Substitutions in an antibody Fv against a DUF6314 protein

The target was a DUF6314 domain-containing protein from Alphaproteobacteria.

Target sequence: MRLAEFEGRWRIDREIDDHLTGQKGRFEGAALFAPVADGLLYSENGVLSLGGQEMRAERRYLWRESGQGAQLLFADGRPFHFVDLTIPQPEASHDCPPDWYEVAYDFTAWPNWHATWHVTGPRKDYTMVSAFSRAGPLPK

Starting Fv, numbered sequentially along each chain: VH: QVQLVQSGAEVKKPGASVKVSCKAFGYNFTIHYIHWVRQAPGQGLEWVGWIFPLFGLTRYAQKFQGRVTMTRDTSISTAYMELSRLRSDDTAVYYCARQASISSKELDSWGQGTMVTVSS VL: DIQMTQSPSSVSASVGDRVTIACQASQYVSDNLNWYQQRPGKAPQLLIYKASNLQSGVPSRFSGSGSGTDFTLTINSLQPEDFATYYCQQSNNFPWTFGGGTKLEIK

Every structure and every effect on binding described here was computed rather than measured.

The first trial changed heavy phenylalanine 55 to isoleucine, in CDR-H2, and predicted affinity fell sharply. The ring had rested on a patch of target strands formed by Glu102, Val103, Ala104, Thr116, Trp117 and His118. With isoleucine, the binder could not be placed reliably, suggesting that a smaller, branched side chain could not cover this broad surface.

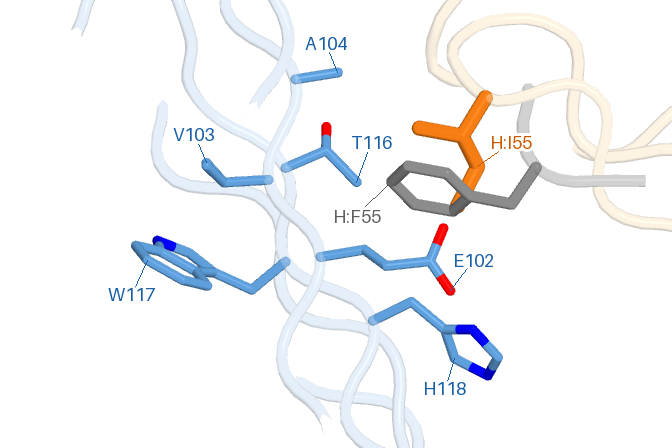
Heavy phenylalanine 55 to isoleucine, with the old side chain gray, the new one orange, and target Glu102 to Ala104 and Thr116 to His118 blue. Here and below, any dashes link polar atoms that lie close in one sampled model; a bond that most other predictions lack is treated as absent in the text.

The second trial, heavy glutamine 99 to arginine in CDR-H3, was a predicted setback. Glutamine had made no lasting contact with the target, and the variant's binding position was uncertain, so the contacts did not explain the loss.

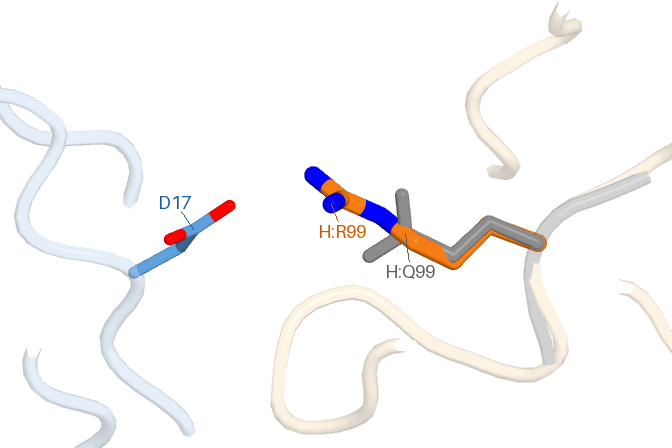
Heavy glutamine 99 to arginine, overlaid on the earlier design's pose, with target Asp17.

The third trial changed heavy lysine 105 to arginine, in CDR-H3, and the variant was predicted to bind tighter than the start. Lysine had formed a salt bridge with target Asp17 and leaned against target Lys24. Arginine kept the bridge and added a hydrogen bond to the backbone of target Gly22, though its positive charge lay near that of Lys24. Its broad guanidinium group can serve several partners at once, which probably outweighed the repulsion. This variant became the current lead.

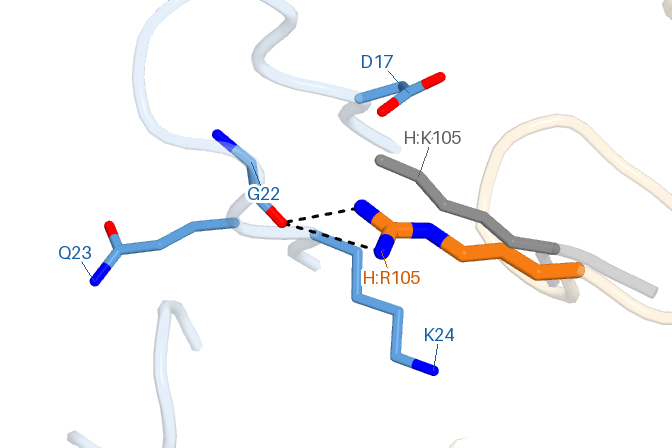
Heavy lysine 105 to arginine, with target Asp17, Gly22, Gln23 and Lys24.

In the fourth trial, changing heavy tryptophan 50 to valine in CDR-H2 made the modelled binder stick far less tightly than the current lead. Tryptophan had lain against His19 in a target loop, whereas valine, presumably too short, made no steady contact. Heavy Tyr33 also lost its packing against target Asp17. Heavy Arg59 gained a salt bridge to target Asp125, and heavy Arg105 no longer sat close to target Lys24, but these shifts did not compensate.

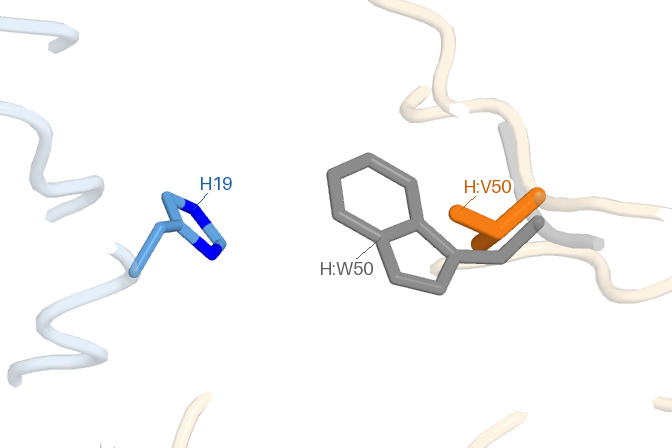
Heavy tryptophan 50 to valine, with target His19.

With heavy isoleucine 102 to arginine, the fifth trial, computed affinity dropped steeply. This CDR-H3 isoleucine had nestled among target Glu15, Ile16, Asp17, Thr127, Met128 and Val129. The acidic neighbours might seem to invite arginine, but no dependable complex emerged. The site probably needed compact, nonpolar bulk more than an opposite charge.

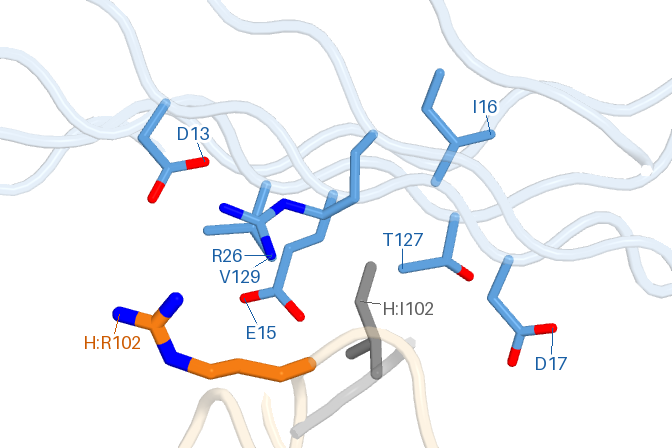
Heavy isoleucine 102 to arginine, overlaid on the earlier design's pose, with target residues including Glu15, Ile16, Asp17, Thr127 and Val129.

The sixth trial, heavy phenylalanine 52 to tyrosine in CDR-H2, was a large predicted setback. Both rings sat against target Thr116 and Thr127, and elsewhere heavy Arg105 merely lost its proximity to target Lys24. The contacts left the result unexplained, though burying a hydroxyl without a hydrogen-bond partner may have been costly.

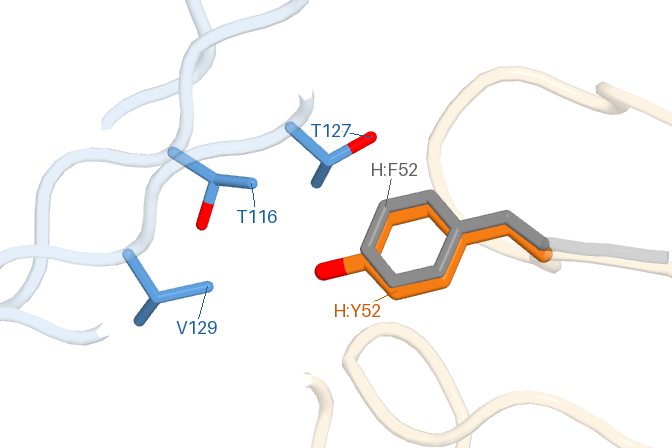
Heavy phenylalanine 52 to tyrosine, with target Thr116, Thr127 and Val129.

The seventh trial changed heavy phenylalanine 52 to leucine, and the variant was predicted to bind far more weakly than the current lead. The ring's contacts with target Thr116 and Thr127 gave way to an uncertain arrangement. Leucine is also nonpolar, so hydrophobicity alone apparently could not replace a flat ring.

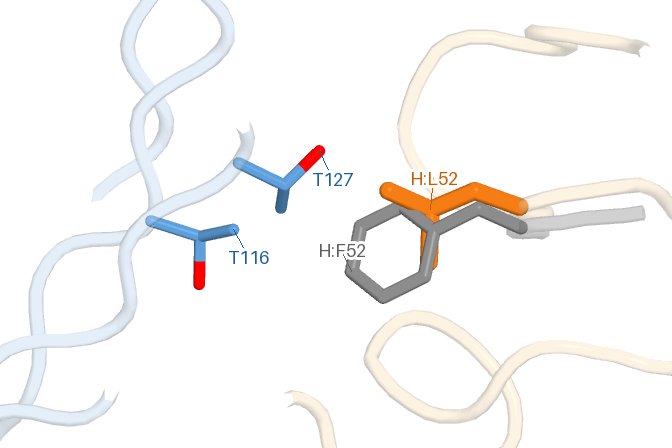
Heavy phenylalanine 52 to leucine, with target Thr116 and Thr127.

In the eighth trial, heavy phenylalanine 52 to threonine greatly loosened the binder's predicted grip. No trustworthy binding position was found, and small, polar threonine probably could not span target Thr116 and Thr127 as the ring had. Together, the substitutions here suggested a close fit to phenylalanine's size and shape.

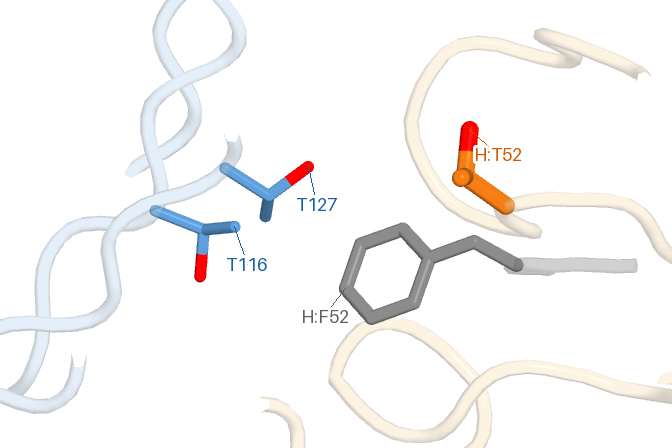
Heavy phenylalanine 52 to threonine, with target Thr116 and Thr127.

With heavy tryptophan 50 to glutamine, the ninth trial, expected affinity fell a long way. Tryptophan's contact with target His19 was removed, and the new complex was poorly defined. Glutamine reaches farther than valine and can form hydrogen bonds, but neither offers the wide aromatic face that the histidine seemed to favor.

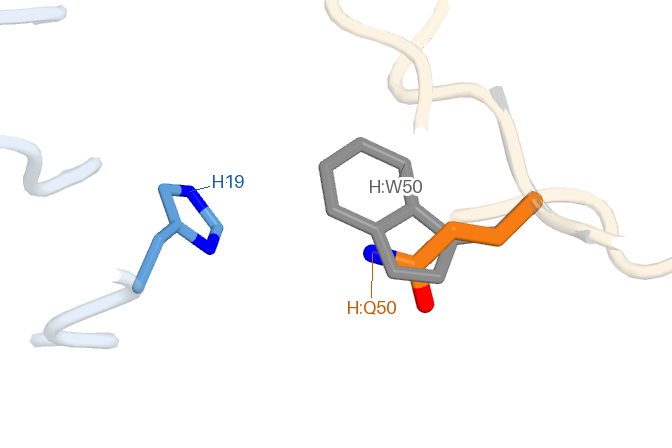
Heavy tryptophan 50 to glutamine, overlaid on the earlier design's pose, with target His19.

The tenth trial, heavy leucine 57 to lysine in CDR-H2, was a major setback in predicted binding. Leucine had pressed against target His118, while the lysine variant had no convincing placement. A flexible, charged chain may have made a poor packing partner for that ring.

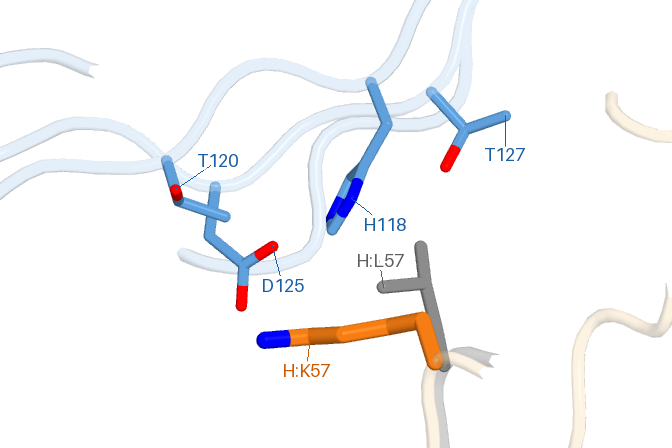
Heavy leucine 57 to lysine, with target His118, Thr120, Asp125 and Thr127.

The eleventh trial changed heavy phenylalanine 55 to leucine, and modelled binding was far weaker than in the current lead. There, the ring had covered target Glu102, Val103, Thr116, Trp117 and His118. Like isoleucine, leucine left the binding position unresolved, which pointed to the missing aromatic surface rather than to where the side chain branched.

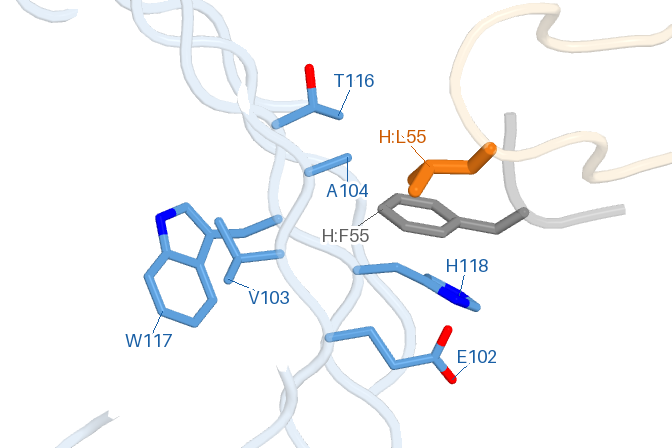
Heavy phenylalanine 55 to leucine, with target Glu102 to Ala104 and Thr116 to His118.

In the twelfth trial, heavy isoleucine 102 to asparagine was predicted to make the binder hold on much less tightly. Isoleucine had bridged the target strands around Ile16 and Val129, and the variant's contacts could not be assigned with confidence. Asparagine is similar in size but polar, so this result, like arginine's, suggested a need for hydrophobic packing.

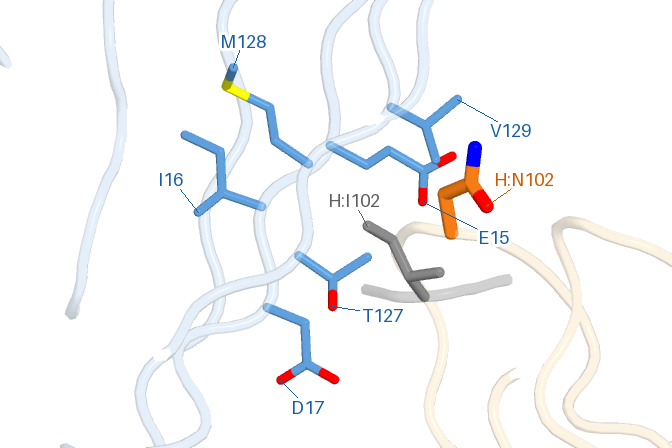
Heavy isoleucine 102 to asparagine, overlaid on the earlier design's pose, with target Glu15 to Asp17 and Thr127 to Val129.

With light phenylalanine 94 to tyrosine in CDR-L3, the thirteenth trial, predicted affinity rose. Phenylalanine had made no consistent contact, while tyrosine just grazed target His19. Elsewhere, heavy Arg105 settled against target Lys24, and heavy Ile31 lost touch with target Thr116. The hydroxyl may have helped by extending a polar group toward the histidine, although so faint a contact left the cause uncertain. The substitution joined heavy Arg105 in the current lead.

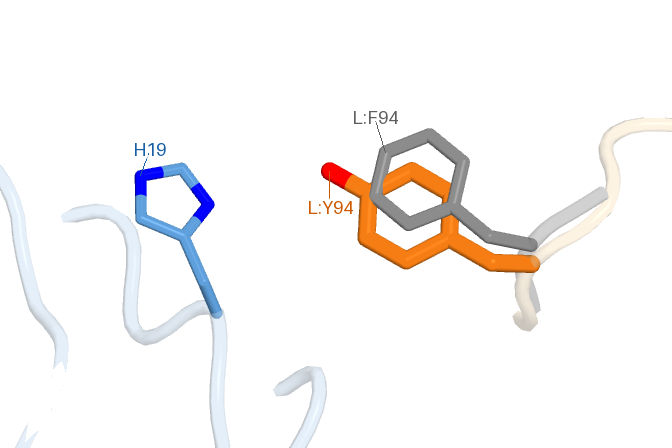
Light phenylalanine 94 to tyrosine, with target His19.

The fourteenth trial, heavy leucine 57 to histidine, was a predicted improvement. Histidine preserved leucine's packing against target His118 and added a hydrogen bond to target Thr127. Unlike lysine, it carries its polar atoms in a compact, rigid ring, which probably let it do both jobs. This substitution was also kept.

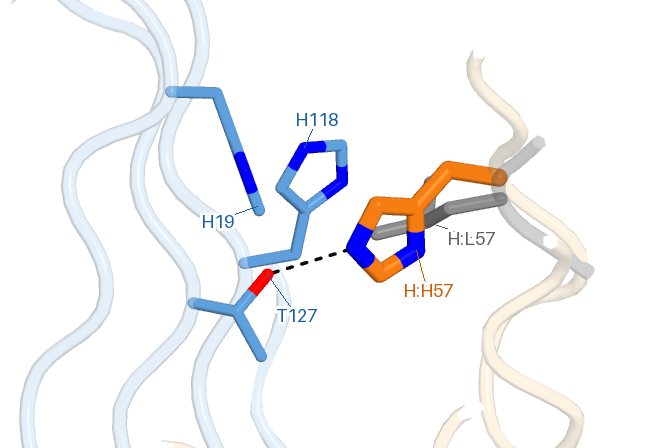
Heavy leucine 57 to histidine, with target His19, His118 and Thr127.

The best design overall combined heavy Arg105, heavy His57 and light Tyr94, and its predicted binding was far better than the start's. In its confidently modelled interface, light Tyr94 formed a hydrogen bond with target His19, and heavy Arg59 formed one with that residue's backbone.

Final sequence: VH: QVQLVQSGAEVKKPGASVKVSCKAFGYNFTIHYIHWVRQAPGQGLEWVGWIFPLFGHTRYAQKFQGRVTMTRDTSISTAYMELSRLRSDDTAVYYCARQASISSRELDSWGQGTMVTVSS VL: DIQMTQSPSSVSASVGDRVTIACQASQYVSDNLNWYQQRPGKAPQLLIYKASNLQSGVPSRFSGSGSGTDFTLTINSLQPEDFATYYCQQSNNYPWTFGGGTKLEIK

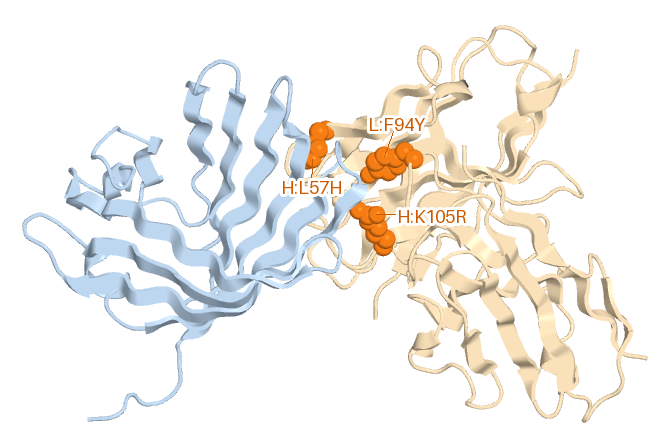
The whole final complex, with the target pale blue, the binder pale orange and the side chains that differ from the start as orange spheres.

Against this target, the predictions favored phenylalanines at heavy 52 and 55 over the strands around target Thr116, tryptophan at heavy 50 against target His19, and nonpolar isoleucine at heavy 102. Around that core, they favored side chains offering an extra hydrogen bond without giving up the old fit: arginine at heavy 105, histidine at heavy 57 and tyrosine at light 94. Other hydrogen bonds persisted but were never varied, linking heavy Tyr33 to target Asp17 and His19, heavy Ser101 and Ser103 to target Glu15, and light Asn32 to target Lys24. The predictions argued against shrinking the core aromatics, adding a hydroxyl at heavy 52, making heavy 102 polar or charged, and placing lysine at heavy 57 or arginine at heavy 99.